# Fitting a nanobody to a Nudix hydrolase surface

How do you hold on to a patch of protein that offers exposed backbone and a scattering of nonpolar side chains, with charged residues all around? Any backbone group you bury gives up water and needs a new hydrogen-bond partner, and the nonpolar surface needs a matching shape. That is our problem on this Nudix hydrolase domain-containing protein from Streptomyces.

Here is the target: MQELTLRVRVAAYVLRRRAGRPVELLVFDHDADLPPGTHVPAGGVAPGESLEEAVLREVAEECGLACVRVVRSVAEERTPHPIRHFPRHTTFFELAVAADADVPDAWDHRVTGAGRDNGMTFHCRFEPLPLAFSLADGQDAWLDRLEG

And here is the starting nanobody: QVQLQESGGGLVQAGGSLRLSCAASGRTSSLLAMGWYRQAPGKEREFVATILRFGGTNYADSVKGRFTISRDNAKNTVYLQMNSLKPEDTAVYYCAAITPPVVLISSIDESDYDYWGQGTQVTVSS

Modelled complex:
Amino acid sequence: MQELTLRVRVAAYVLRRRAGRPVELLVFDHDADLPPGTHVPAGGVAPGESLEEAVLREVAEECGLACVRVVRSVAEERTPHPIRHFPRHTTFFELAVAADADVPDAWDHRVTGAGRDNGMTFHCRFEPLPLAFSLADGQDAWLDRLEG
Amino acid sequence: QVQLQESGGGLVQAGGSLRLSCAASGRTSSLLAMGWYRQAPGKEREFVATILRFGGTNYADSVKGRFTISRDNAKNTVYLQMNSLKPEDTAVYYCAAITPPVVLISSIDESDYDYWGQGTQVTVSS
């Protein structure tokens, strides 16, 4: 009997804080044949890559956003992939958009990198917290840990 | 305070390949994006490709599918793999780099680049 290989993954809660406005979360939708829904940046950790390097890379590849920093890890979970059922260990990070960055409220980004989503267009945007909707793949599970 | 040095240019037949390198030295930890521009004789300098420090790339439409930008953070070096070269790719290729405040890779303009290399000639013969 062959053991299933654990996928080590990261997910990003990228927050934008502007004076006098609600805290906002970076999310995206895509047009691919994957399950529909709204997502946060997430993906697998490459060989030799730290978790913090991986989460920054996923934000850059999936959203094209350069002006972020890692604040802290907020949660770890082990859940099977929703379609393919292999085991996954996902670490969720809080990231901050640089205070002076003039990031658009929404933009389209053509995804890059080695993943299966390479070449897709992601429709990226900031949404005020608390969200009025759920995220795909249970990605909203740890939003209540984002204090301040 | 950052110096960029290109290498890998030369003469190649149409359909051939070349790999350009750009080594960065100095205060390289502040560089959020690096990229390539090119200038043919008598023409304006044009965008080729950009890569963010942690990954994420953007390409000019004229080179998509043929050119690949990549980076080696340990060596502070960015590469441009150029395949299926055409005579219209003949140009001086310049490496360039940006410090903050870079926001989105898709919003980077030529005027945002703080540092430029000296250029390396690529000539594609028919």
């Amino acid at each position: 009997m062959q053991e299933l290989t654990l996928r080590v993954r990261v997910a990003a809660y990228v927050l934008r804080r502007r004076a006098g406005r609600p805290v906002e979360l970076l999310v995206f939708d895509h047009d691919a044949d994957l399950p529909p829904g709204t997502h946060v940046p997430a993906g697998g950790v490459a060989p030799g890559e730290s978790l913090e390097e991986a989460v920054l890379r996923e934000v850059a590849e999936e959203c094209g956003l350069a002006c972020v920093r890692v604040v802290r890890s907020v949660a770890e979970e082990r859940t099977p992939h929703p379609i393919r059922h292999f085991p996954r260990h996902t670490t969720f990070f809080e990231l901050a958009v640089a205070a002076d960055a003039d990031v658009p409220d929404a933009w389209d980004h053509r995804v890059t990198g080695a993943g299966r989503d390479n070449g897709m267009t992601f429709h990226c945007r900031f949404e005020p917290l608390p969200l009025a909707f759920s995220l795909a793949d249970g990605q909203d599970a740890w939003l209540d840990r984002l204090e301040g | 305070q950052v110096q960029l040095q290109e290498s890998g240019g030369g003469l190649v037949q149409a359909g051939g390949s070349l790999r350009l390198s750009c080594a960065a030295s100095g205060r390289t930890s502040s560089l959020l994006a690096m990229g390539w521009y090119r200038q043919a004789p008598g023409k304006e300098r044009e965008f080729v490709a950009t890569i963010l420090r942690f990954g994420g790339t953007n390409y000019a439409d004229s080179v998509k599918g043929r050119f690949t930008i990549s980076r080696d953070n340990a060596k502070n070096t960015v590469y441009l793999q150029m395949n299926s070269l055409k005579p219209e790719d003949t140009a001086v290729y310049y490496c360039a780099a940006i410090t903050p405040p870079v926001v989105l890779i898709s919003s980077i303009d030529e005027s945002d680049y703080d540092y430029w290399g000296q250029g390396t000639q690529v000539t594609v013969s028919s």

Residues are numbered sequentially along each chain, not by an antibody scheme. Every structure and outcome here comes from computation, and none from experiment.

At the start, the binder's CDR3 loop makes backbone-to-backbone hydrogen bonds, from V103 to target A66 and from I105 to target G64. Between them, binder L104 rests against target L65, P104 and W107. In CDR2, L52 lies over target A60, G64 and A66, F54 meets target L56, and T57 hydrogen-bonds to target T112. We compare each design with its parent, meaning the best design so far.

## 1. F54A and D109R

F54A and D109R, applied together, yield a binder predicted to be far tighter. In CDR2, alanine keeps the contact that phenylalanine makes with target L56, so the ring seems dispensable. Position 109, in CDR3, reverses its charge but has no steady contact either way. Elsewhere, binder T57 gains a hydrogen bond to target T112 and binder Y59 settles against that same threonine, while binder V103 leaves target A101. This design alone cannot divide the credit. Both swaps go forward.

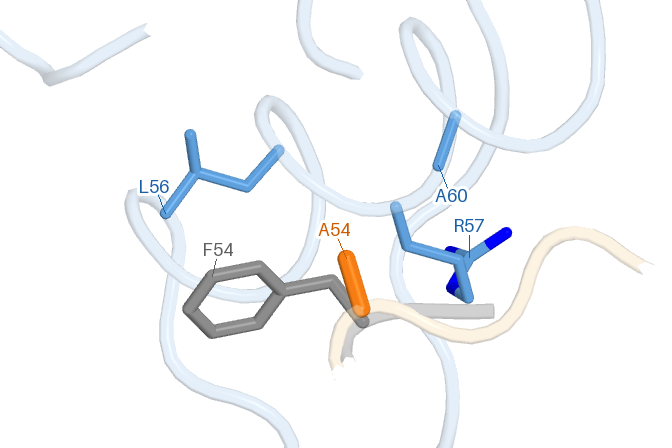
The F54A swap, with the old side chain in gray, the new one in orange, and target L56, R57 and A60 in blue. Here and below, any dashes link polar atoms that lie close in one sampled model; a bond that most other predictions lack is treated as absent in the text.

## 2. P100R

The binder with P100R should bind the target more avidly than its parent, by prediction. Neither proline nor arginine at this CDR3 position touches the target steadily, so the contacts don't explain the gain. Removing proline may relax the loop, or the added charge may suit the target's acidic residues, but those are guesses. We keep R100.

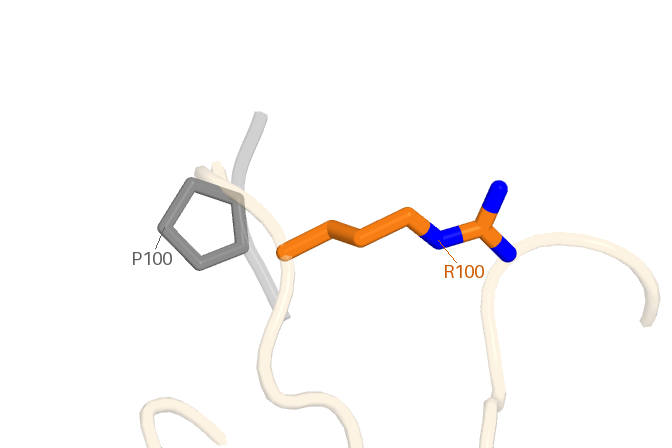
The P100R swap, with no target residue near enough to draw.

## 3. L104H and I105N

Following L104H and I105N, the nanobody is predicted to bind far more weakly. In the parent, L104 nestles against target L65, P104 and W107, while I105 lies against target G64 and bonds to its backbone. The variant cannot be placed reliably on the target. Putting polar groups where hydrocarbon sits is a plausible cause, though we can't say which swap matters more. The parent stays.

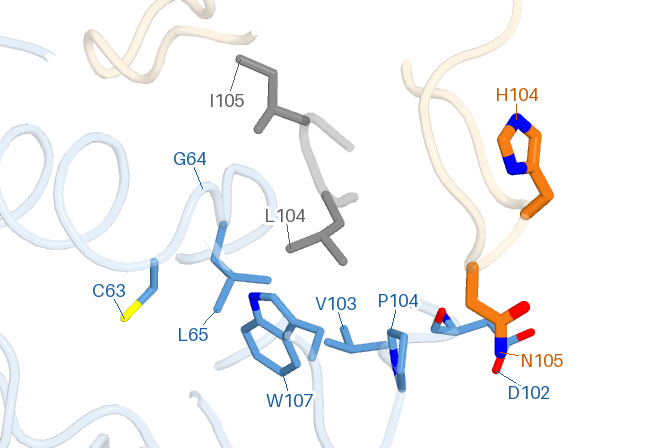
L104H and I105N laid onto the parent's pose, with target residues including G64, L65, P104 and W107.

## 4. A54F

The A54F variant is one to drop: it is predicted to bind worse. The restored phenylalanine touches target L56 just as alanine does, so its bulk buys no new partner and may sit awkwardly against the helix. Notice that this isolates a swap from design 1. Alanine is favored in its own right, while the contribution of D109R remains open.

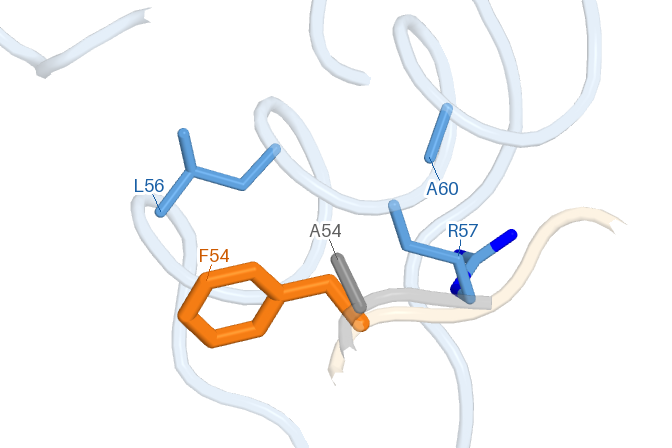
The A54F swap beside target L56, R57 and A60.

## 5. T57Y and V103Y

T57Y and V103Y, applied to the parent, yield a much looser binder in the model. Binder Y57 lies against target T112 and G113 and hydrogen-bonds to both. Binder Y103 keeps the backbone bond to target A66, still touches target C67 and the target's own V103, and adds target A101. But binder Y59 loses target T112, and binder V102 loses its contact with target A66. Perhaps the rings make their contacts by displacing their neighbors. Either could be responsible, and we keep neither.

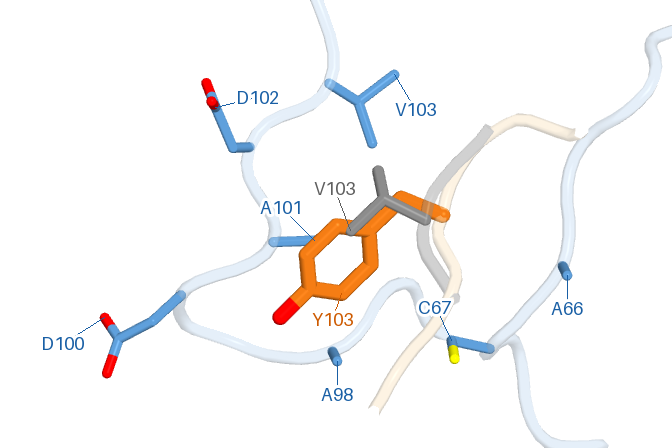
The V103Y swap among target residues including A66, C67, A101 and V103.

## 6. A54G

The binder with A54G is expected to bind far less avidly than the parent. Alanine's methyl group touches target L56; with glycine, the model finds no dependable bound arrangement. Glycine removes that methyl and loosens the backbone, and either could hurt. Since phenylalanine also trails alanine, the position seems to suit a side chain that is small but present. A54 stays.

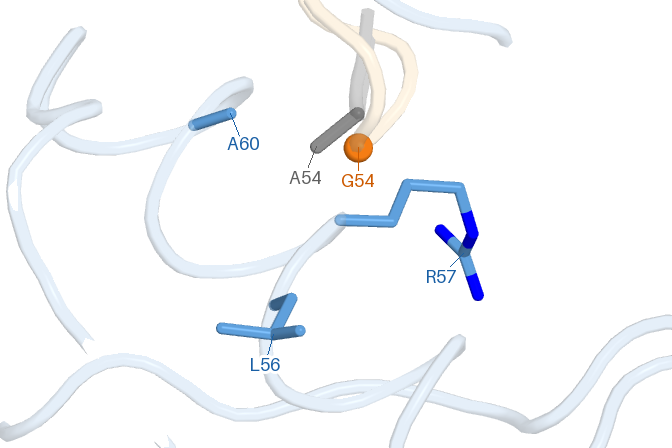
The A54G swap beside target L56, R57 and A60.

## 7. L104F

Following L104F, predicted binding is much weaker. Leucine fits against target L65, P104 and W107, whereas the phenylalanine variant has no trustworthy placement. You might expect a ring to do well beside a tryptophan, but being nonpolar is apparently not enough. The larger, flatter side chain probably doesn't fit, and we retain leucine.

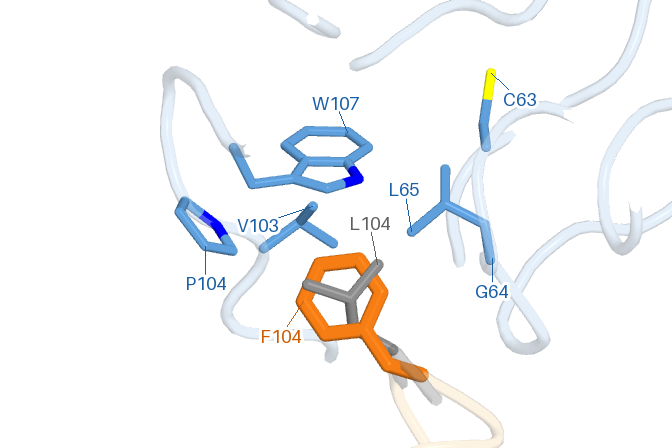
The L104F swap with target residues including L65, P104 and W107.

## 8. V102M

The V102M variant is dropped, with far worse computed binding. Both side chains touch target A66 from CDR3, and binder V103 even gains a contact with target D102, so the contacts don't account for the loss. One possibility is that valine, branched close to the backbone, steadies the loop in a way that flexible methionine cannot.

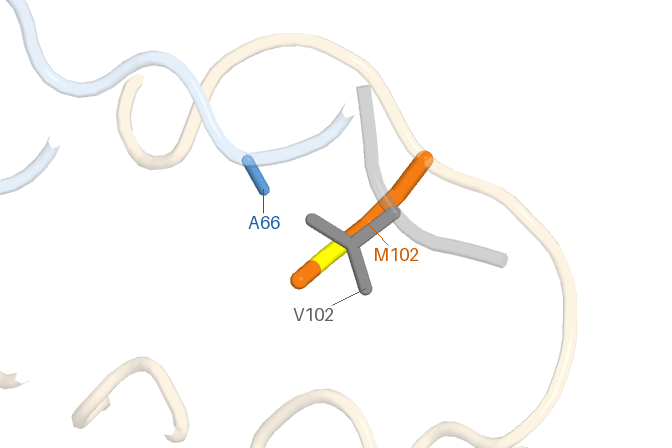
The V102M swap next to target A66.

## 9. L104W

L104W, applied to this binder, yields what is predicted to be a far looser one. Leucine's fit against target L65, P104 and W107 gives way to a complex that cannot be modelled with confidence. Tryptophan is larger still than phenylalanine, which supports the inference that space here is limited. The parent is unchanged.

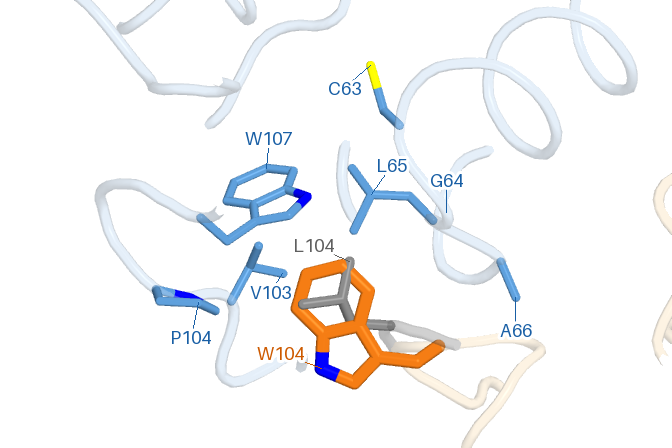
The L104W swap with target residues including L65, A66, P104 and W107.

## 10. L52Y

With L52Y, the binder is expected to hold the target much less avidly. In the parent, this CDR2 leucine covers target A60 and A66; with tyrosine, the binder's position becomes uncertain. Alanine side chains offer nothing to a hydroxyl group, and a rigid ring may prop the surfaces apart. We stay with L52.

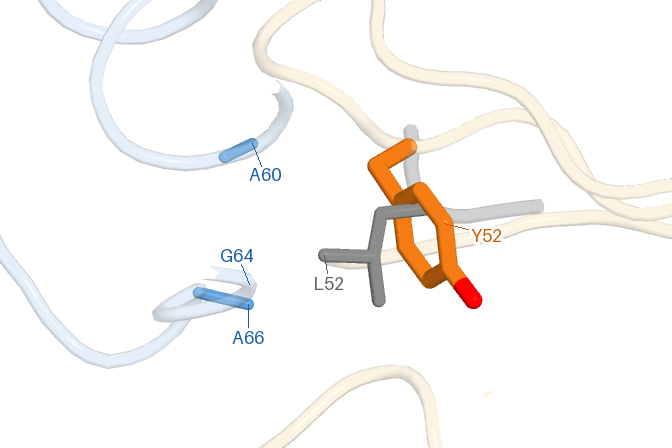
The L52Y swap beside target A60, G64 and A66.

## 11. L104I

Following L104I, the modelled binder binds more weakly, though the loss is smaller than with the aromatic swaps here. Isoleucine still reaches target L65, P104 and W107, and binder L52 picks up target G64, so the contacts alone don't explain it. The side chains are isomers, which suggests that even the position of the branch matters. Leucine remains.

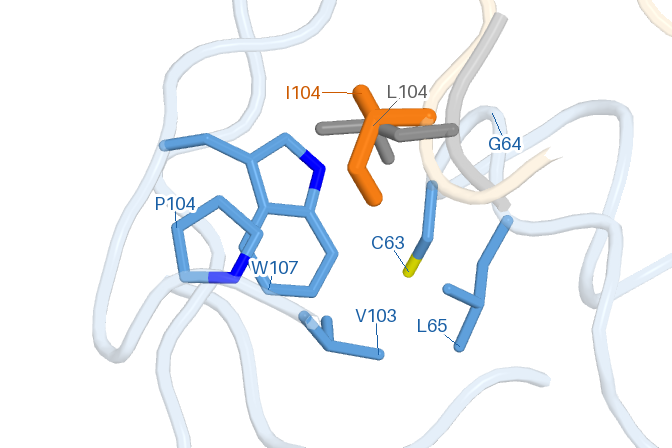
The L104I swap with target residues including G64, L65, P104 and W107.

## 12. L32K and R53K

The variant with L32K and R53K is a keeper, predicted to bind the target better. Position 32 is in CDR1 and position 53 in CDR2, and neither has a lasting target contact before or after, so the cause is unclear. Together they add positive charge, which might suit a target that is acidic overall. We can't separate their effects, and both enter the new parent.

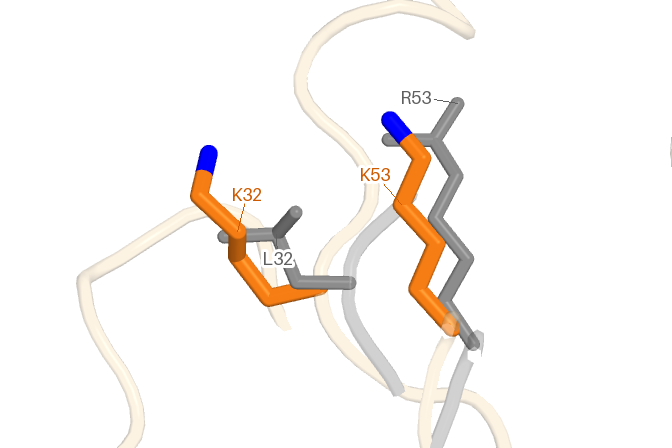
The L32K and R53K swaps, with no target residue close enough to show.

## 13. V103L

V103L, applied to the new parent, yields a far looser binder by prediction. The backbone bond to target A66 survives, as does the contact with target C67. But leucine leaves the target's V103 and meets target A101 and D102 instead. The longer side chain seems to trade a snug nonpolar partner for a more polar setting. We keep valine.

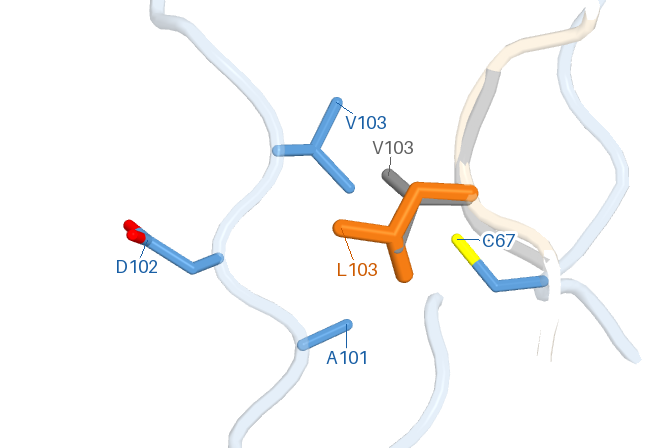
The binder's V103L swap beside target C67, A101, D102 and V103.

## 14. G55I and V103K

The binder with G55I and V103K should, according to the model, bind far less avidly. In the parent, G55 in CDR2 only grazes target E61, while binder V103 bonds to target A66 and sits against target C67 and V103. No convincing complex emerges for the variant. Lysine may bring charge into a nonpolar contact, or isoleucine may strain a turn that needs glycine. Neither swap goes forward.

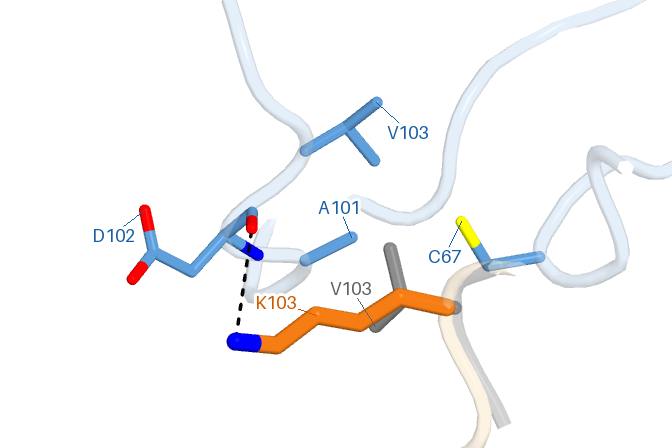
The binder's V103K swap beside target C67, A101, D102 and V103.

## 15. V103F and I105H

Following V103F and I105H, computed binding is far weaker. These positions supply the parent's backbone bonds to target A66 and G64, and the variant has no reliable bound geometry. Rings on either side of binder L104 may keep the backbones from meeting, although we can't blame either swap alone. The parent stands.

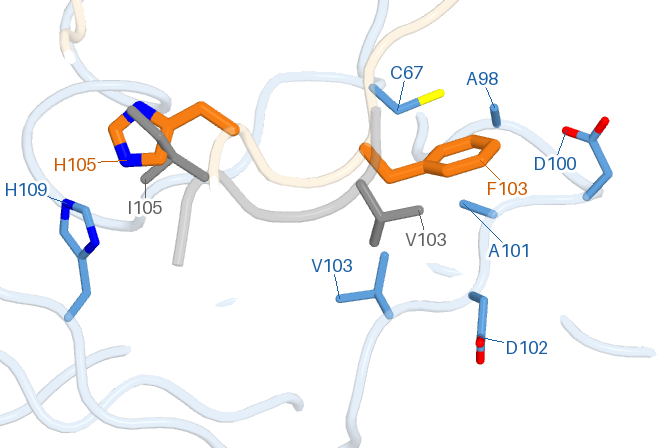
The V103F and I105H swaps with target residues including C67, A101, V103 and H109.

## What this target wants

The best design overall is design 12, which carries L32K, R53K, F54A, P100R and D109R. It is predicted to bind far better than the start, and its interface is modelled with confidence, although framework K64 sits near the like charge of target R110.

Here is its sequence: QVQLQESGGGLVQAGGSLRLSCAASGRTSSLKAMGWYRQAPGKEREFVATILKAGGTNYADSVKGRFTISRDNAKNTVYLQMNSLKPEDTAVYYCAAITRPVVLISSIRESDYDYWGQGTQVTVSS

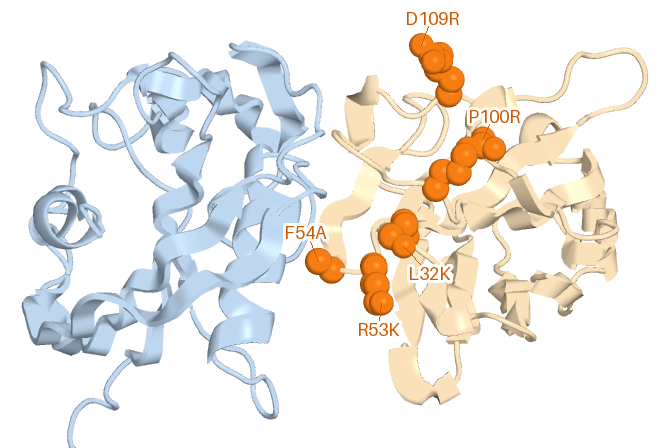
The whole final complex, with the target in pale blue, the binder in pale orange, and side chains that differ from the start as orange spheres.

The predictions favor an interface carried by binder positions 102 to 105, with backbone bonds to target G64 and A66 and aliphatic side chains of particular shapes. That means valine at 102 and 103, and leucine at 104 against target L65, P104 and W107. Binder I105 stays too, though it is never varied alone.

In CDR2, they favor leucine at 52 over target A66 and alanine at 54 against target L56, with T57 and Y59 meeting target T112. Added positive charge outside the direct contacts accompanies every predicted gain, but only P100R is tested by itself.

What the predictions disfavor is an aromatic ring at binder 52, 54 or 104, glycine at 54, a longer side chain at 102 or 103, and probably polar groups along that CDR3 stretch. On this surface, close fit appears to matter more than extra bulk.